The target is the small subunit of nitrite reductase (NADH) from Paenibacillus: MSIQVKSVYHQVGPLTSFPPGVGKEVRIGTHELAVFRMADGGVYALENRTPHRKGGPLAEAIVSGHYIYCPLRDLKIDVRDGRVQEPDTGQAQVYAVKIKDGCVHIEVPA

The starting binder is a 67-residue minibinder: SEKSRERYERLMEFFEELVEDYLALFEIKREMIRGGASEESVEFIREIREEIFIMMRYLRKLLLSLA

The two are predicted to dock like this:
Amino acid sequence: MSIQVKSVYHQVGPLTSFPPGVGKEVRIGTHELAVFRMADGGVYALENRTPHRKGGPLAEAIVSGHYIYCPLRDLKIDVRDGRVQEPDTGQAQVYAVKIKDGCVHIEVPA
Amino acid sequence: SEKSRERYERLMEFFEELVEDYLALFEIKREMIRGGASEESVEFIREIREEIFIMMRYLRKLLLSLA
Repeated sequence: MSIQVKSVYHQVGPLTSFPPGVGKEVRIGTHELAVFRMADGGVYALENRTPHRKGGPLAEAIVSGHYIYCPLRDLKIDVRDGRVQEPDTGQAQVYAVKIKDGCVHIEVPA
Repeated sequence: SEKSRERYERLMEFFEELVEDYLALFEIKREMIRGGASEESVEFIREIREEIFIMMRYLRKLLLSLA
């Protein structure tokens, strides 16, 4: 018998509270997230931890194009899949995002 | 208010200039490494970039409070 962990969308605020080009920290229960509203109009949610052993807040990363740049380890990360760009390695957890009635919703495990 | 919006927009313009500077130095560091620059020279560029990031950290918090 397996126990299924169900993922649920949570409303985290109006889209207008997420300024383009600036990462914003969001907490849903025990999940610490970084939300990025990009120039392409997309909204992306990643774990708020640099994909590095020592971690650090990812919400402070520098935003440009569809990338974020973490200064702690000179990482360039694609927000769409959380993958660290070459020559570095790693991946940040990404979470599904949808916009409904002008508000941002993020799907996290319950 | 219109004055709060104007202040936000001016701060965002400054923040965006710092983003451009940070990214330019990110690329300069990569080019220096490809060209065989000394570790000392590369670290100096990284240190300048860190100063820019420290300013951006404060501005990010301010922008979020005004948004």

Two binder helices cover a site made mostly of target strands and loops. Nonpolar surface comes from target P19, V22, I62, Y69 and P71, with acidic E60 and D74 alongside. All structures and effects on binding here are computational predictions, not measurements. Each mutant is built on and compared with the current lead, initially the starting binder.

## Mutant 1: A67N

Binder A67, the C-terminal residue, rests on target P19. With asparagine there, predicted affinity rises, and this mutant becomes the lead. N67 keeps the proline contact and adds a hydrogen bond to the backbone of target T16, which may help secure the helix end.

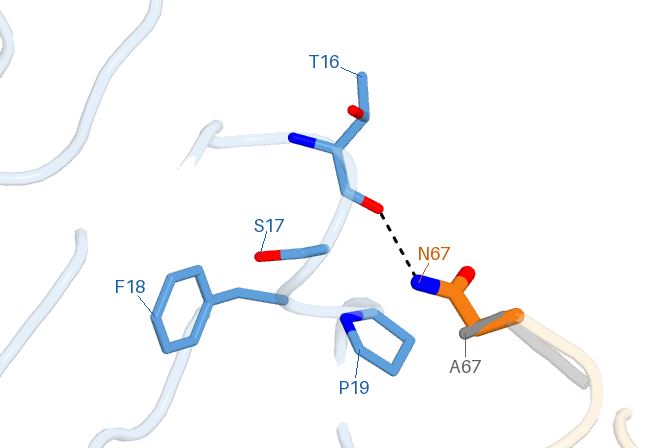
A67N near target T16 and P19, with the old side chain gray, the new one orange and target residues blue. These views use one predicted model apiece and draw its polar contacts as dashes; some don't hold up in repeat predictions, and the text doesn't count them.

## Mutant 2: K29A, R60W

Binder K29 forms a salt bridge with target D74. Binder R60 packs against target V22, A59 and E60, hydrogen-bonds to the G23 and A59 backbone, and pairs with E25. The predicted effect is strongly negative. The mutant cannot be placed on the target with confidence. Removing two charged anchors is a plausible cause, but their contributions cannot be separated.

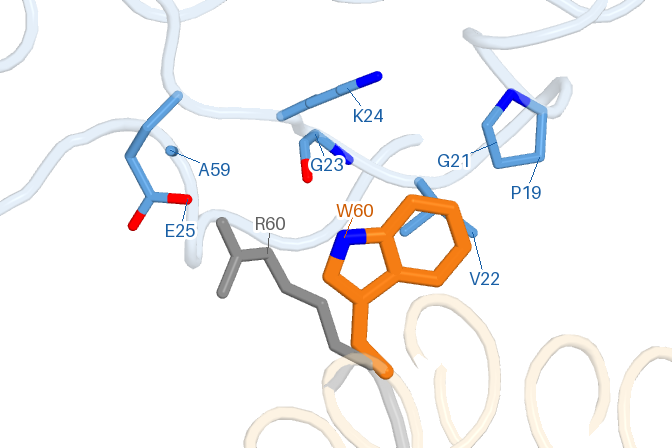
R60W, laid onto the earlier design's pose, near target V22, G23, E25 and A59.

## Mutant 3: L23V, L63I

Binder L23 lies against target S64 and Y69, while binder L63 only grazes target V22. The pair is predicted to strengthen binding and is carried forward. V23 retains Y69, and I63 packs on both P19 and V22. Binder F15 also gains target V22, and binder F26 and E27 reach target K76, although the N67 hydrogen bond disappears. The β-branched side chains may seat the helices better, but neither can be credited alone.

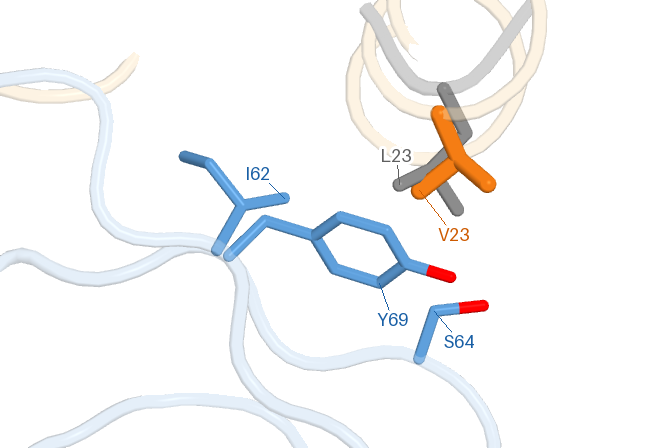
L23V beside target I62, S64 and Y69.

## Mutant 4: R30K, F53L

Binder R30 hydrogen-bonds to the backbone of target E86, close to the like charge of K76. Binder F53 packs on target E60 and P71. Predicted affinity is essentially unchanged, and the lead stays. K30 binds the backbone of target D74 and pairs with D88, while L53 covers I62 and P71. Each substitution preserves charge or hydrophobicity, so the new contacts may simply compensate for the old.

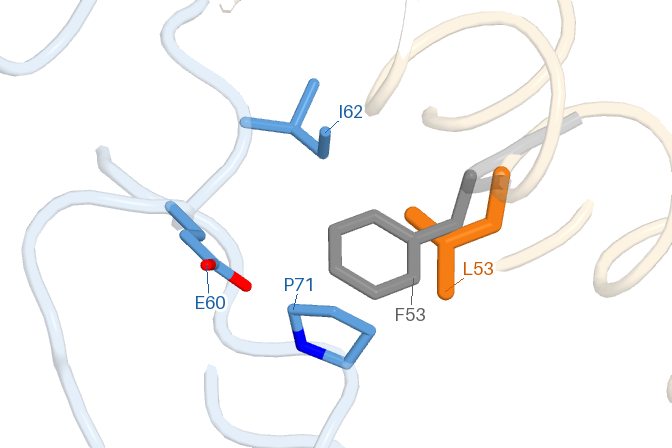
F53L among target E60, I62 and P71.

## Mutant 5: R60L

In the current lead, binder R60 touches target V22 and E60 and makes polar contacts with G23, A59 and E25. The leucine mutant is predicted to bind more weakly. Of these partners only V22 remains, and binder I63 loses its packing too. Leucine cannot donate side-chain hydrogen bonds to backbone carbonyls, which probably explains the cost.

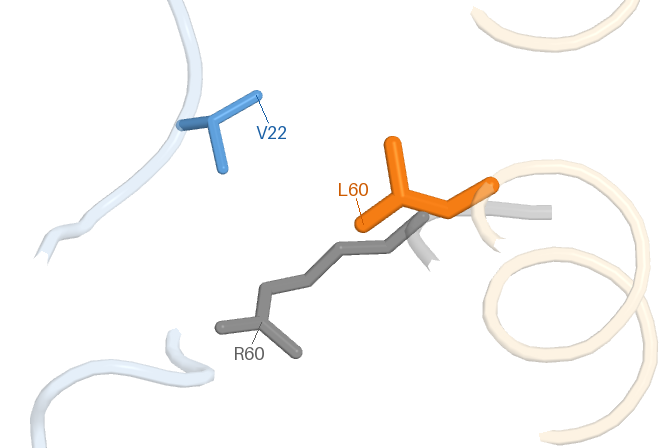
R60L near target V22, with the old binder laid onto the new pose.

## Mutant 6: R60N, N67M

These substitutions replace binder R60, with its polar network around target G23 and A59, and binder N67, which lies on target P19. Together they are predicted to be deleterious. M67 touches target S17 and P19, but N60 keeps only V22. Asparagine is polar, yet likely too short to stand in for arginine, although M67 may share responsibility.

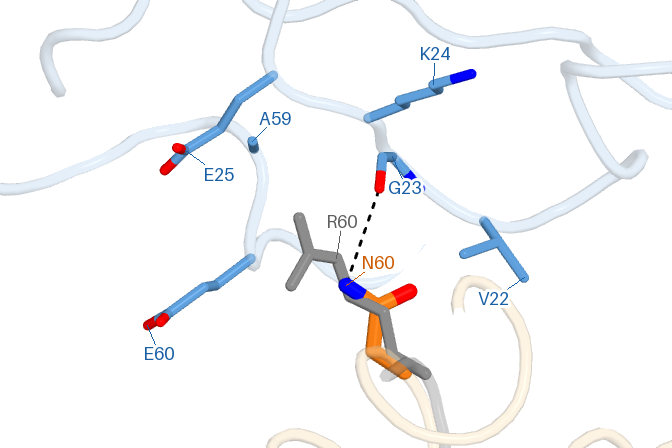
R60N near target V22, G23, E25 and A59.

## Mutant 7: R46S, L64T

Binder R46 has no consistent target partner, whereas binder L64 packs against target P19, V22 and K24. Predicted affinity falls. Neither new residue holds a stable contact, and binder R60 trades its links to target G23, E25 and A59 for a hydrogen bond to the E60 backbone. The small, polar threonine is the likelier cause, since it vacates a nonpolar patch, but it is not tested alone.

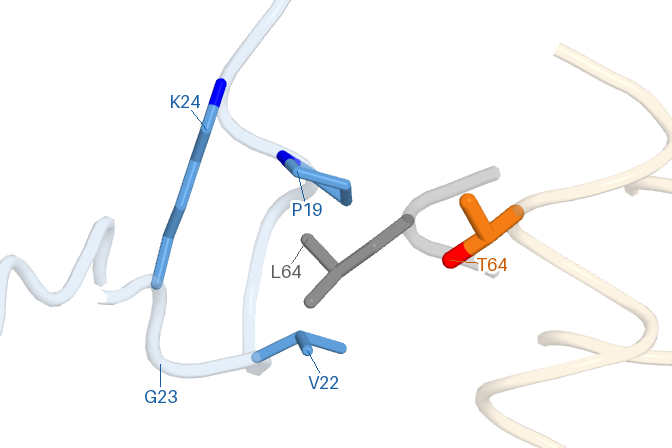
L64T near target P19, V22 and K24.

## Mutant 8: R49K

Binder R49 forms a salt bridge with target D74. The lysine mutant is predicted to bind more tightly and becomes the lead. K49 preserves the bridge, and binder R30 gains one with target D88. The shorter side chain may fit better around D74, although the contacts do not establish why.

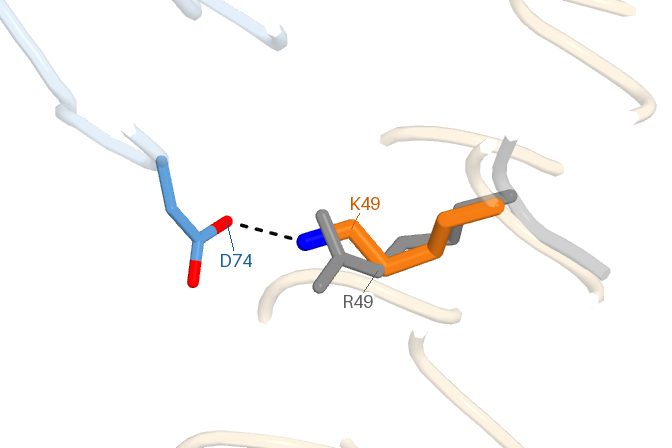
R49K beside target D74.

## Mutant 9: K61R

Binder K61 makes no persistent contact with the target. Arginine here is predicted to be neutral and is not adopted. It also finds no partner, consistent with a charge-preserving exchange outside the interface.

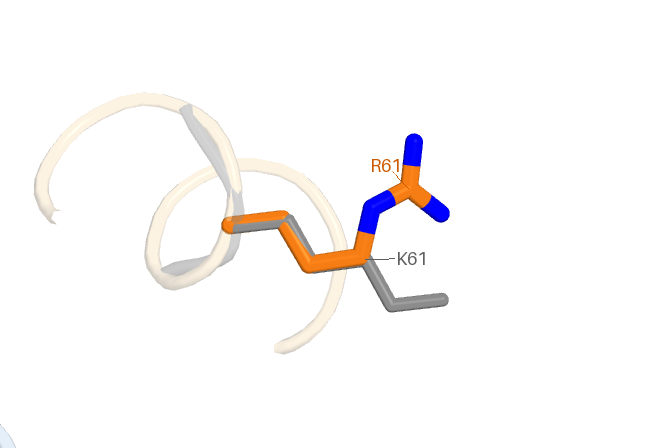
K61R, with no target residue close enough to draw.

## Mutant 10: V23S

Binder V23 packs against target Y69. Serine is predicted to weaken binding. It still touches Y69, and binder Y22 now does too, so no lost contact accounts for the result. A hydroxyl is probably a poorer partner for the aromatic ring than valine's methyl groups.

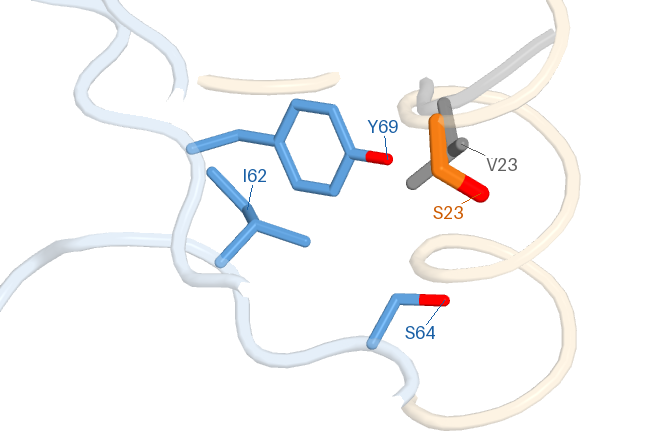
V23S beside target I62, S64 and Y69.

## Mutant 11: Y22M, A24G

Binder Y22 spans target I62 and P71, while binder A24 lies off the interface. The predicted effect is negative. M22 holds only I62, G24 finds no partner, and binder F26 shifts from target L75 and K76 toward C70 and P71. Losing the ring against proline may matter, and glycine could also destabilize the helix.

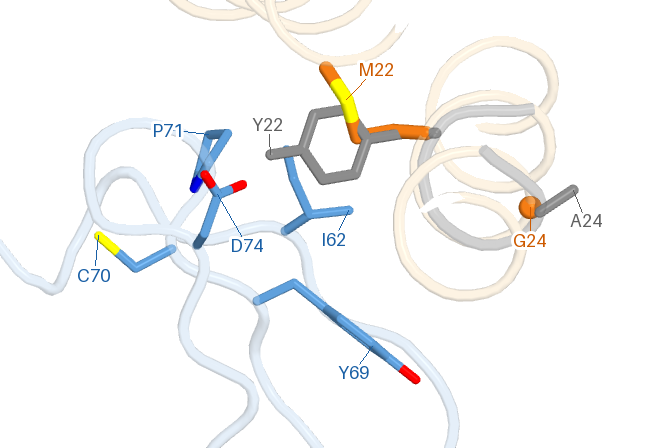
Y22M and A24G, with target I62, Y69 and P71.

## Mutant 12: R30N, R60F

Binder R30 now engages the target E86 backbone, P87 and D88. Binder R60 packs on target V22, A59 and E60 and bonds to the G23 and A59 backbone. Predicted affinity falls sharply. The pose shifts, N30 retains only P87, and F60 only V22. Both lose their polar contacts. The earlier position 60 mutants suggest that F60 contributes, though its share is unresolved.

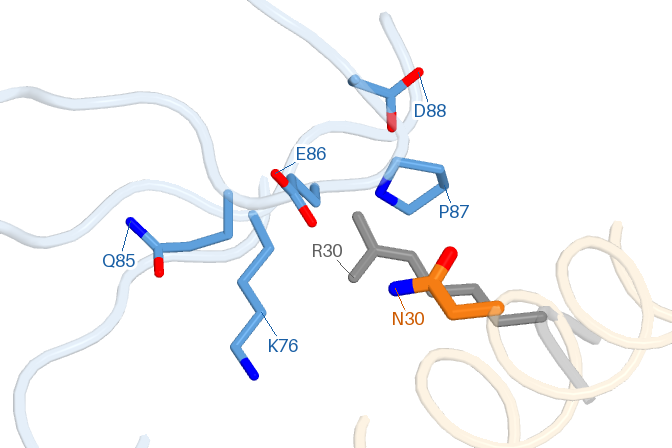
R30N near target E86, P87 and D88.

## Mutant 13: I33K

Binder I33 has no regular contact with the target. Lysine leaves predicted binding about the same, and the lead is retained. K33 gains no partner, while the bridge from binder R30 to target D88 disappears, suggesting that this bridge contributes little.

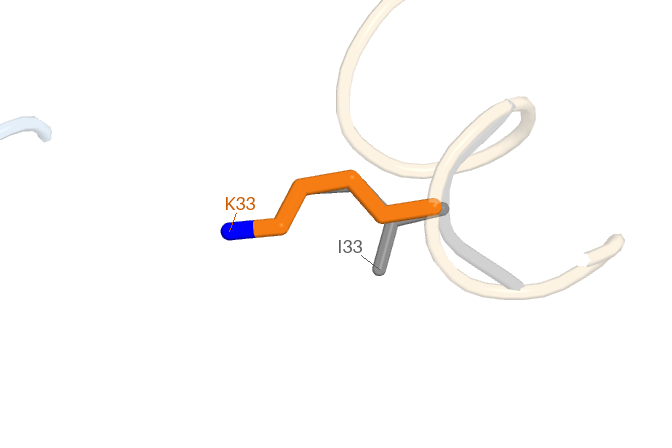
I33K, with no target residue within drawing range.

## Mutant 14: E16A

Binder E16 does not consistently reach the target. Its replacement is predicted to be neutral and is not kept. Alanine likewise makes no stable contact, and presumably suits the helix well enough.

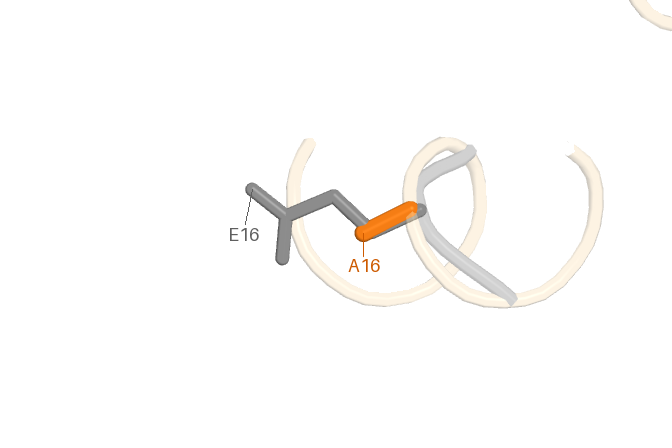
E16A, with no target residue near enough to show.

## Mutant 15: V19A, R30F

Binder V19 packs on target I62, and binder R30 contacts target E86, P87 and D88. Predicted affinity hardly moves, so the lead stands. A19 merely brushes I62 and V63, and F30 keeps only P87. The polar contacts of R30 appear dispensable, although new contacts from binder V23 and N67 could mask a loss.

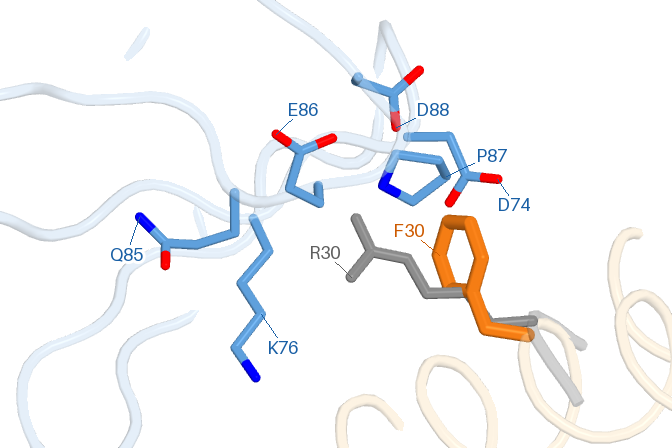
R30F near target E86, P87 and D88.

## Mutant 16: R57E

Binder R57 forms a salt bridge with target E60. The charge reversal has no appreciable predicted effect and is not carried forward. E57 now sits near a like charge, and binder R60 loses its hydrogen bond to target A59. The contacts do not explain this tolerance, though solvent may screen the charges.

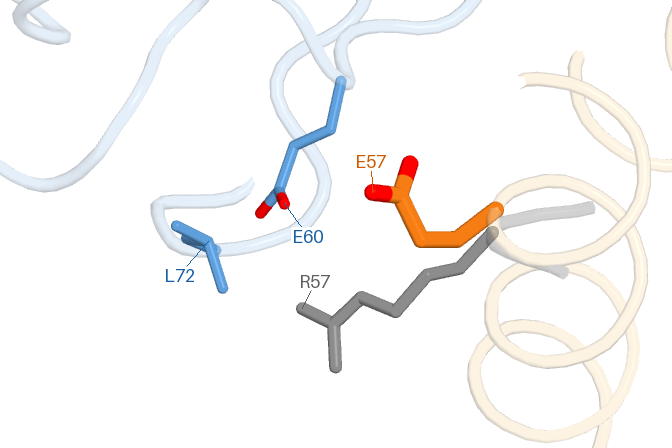
R57E near target E60 and L72.

## Mutant 17: N67Q

In the current lead, binder N67 touches only target P19. Glutamine is predicted to be neutral, and asparagine stays. Q67 makes the same contact, so the chain end seems to accommodate either amide.

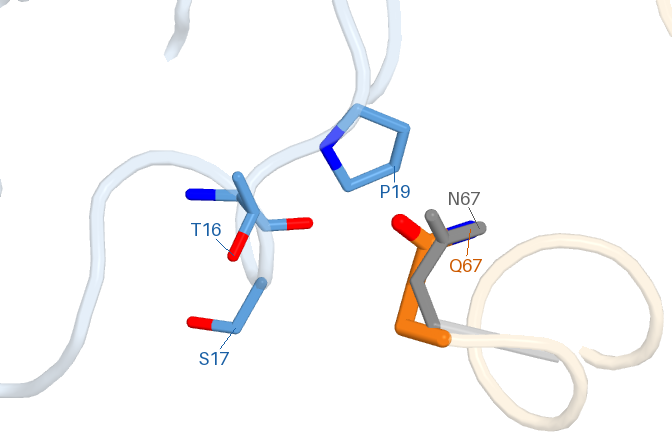
N67Q beside target T16, S17 and P19.

## Mutant 18: V19L

Binder V19 sits against target I62. With leucine, the binder is predicted to bind more weakly. L19 touches both I62 and V63, and binder E27 and N67 gain hydrogen bonds, so the added contacts bring no predicted benefit. Given the tolerance of alanine in mutant 15, leucine may be too bulky here.

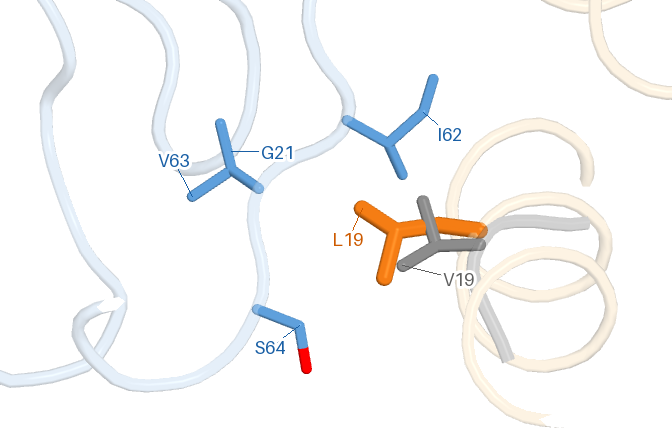
V19L near target I62, V63 and S64.

## Mutant 19: Y22M

Binder Y22, which packs on target I62 and P71, is replaced on its own. The substitution is predicted to be deleterious. M22 again keeps I62 and loses P71, so the decline in mutant 11 does not require the glycine. A flat aromatic ring probably covers the proline better than flexible methionine.

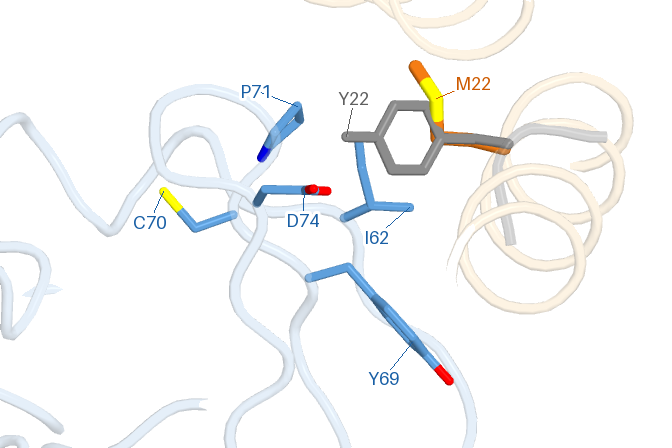
Y22M near target I62, Y69 and P71.

## Final design and site preferences

The best design is mutant 8, which carries L23V, R49K, L63I and A67N: SEKSRERYERLMEFFEELVEDYVALFEIKREMIRGGASEESVEFIREIKEEIFIMMRYLRKLILSLN

Its interface is modelled with confidence, and it is predicted to bind much more tightly than the starting binder.

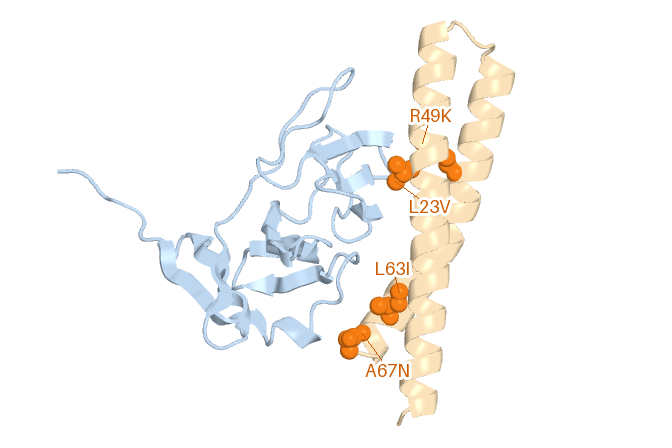
The final complex, with the target pale blue, the binder pale orange and the side chains that differ from the start as orange spheres.

The predictions most consistently favor arginine at binder position 60, where it packs on target V22 and reaches the G23 and A59 backbone. Every mutant replacing it has lower predicted affinity, although only leucine is tested alone. Nearby, they favor nonpolar I63 and L64 over target P19 and V22, on evidence from paired substitutions, and an amide side chain at binder position 67.

Around target I62, Y69 and P71, the predictions favor an aromatic residue at binder position 22, a compact nonpolar one at 23 and nothing larger than valine at 19. Methionine, serine and leucine, respectively, are predicted to weaken binding there. Binder F26 and M56 extend this packing but are untested, and position 53 accepts leucine alongside R30K.

At target D74, the favored design supplies two lysines, with K49 preferred to arginine and K29 never varied alone. The salt bridges from binder positions 30 and 57 appear optional, and the substitutions tried at 16, 33 and 61 bring no predicted gain. Overall, the predictions favor preserving the R60 backbone bonds and well-fitted nonpolar packing over simply adding contacts.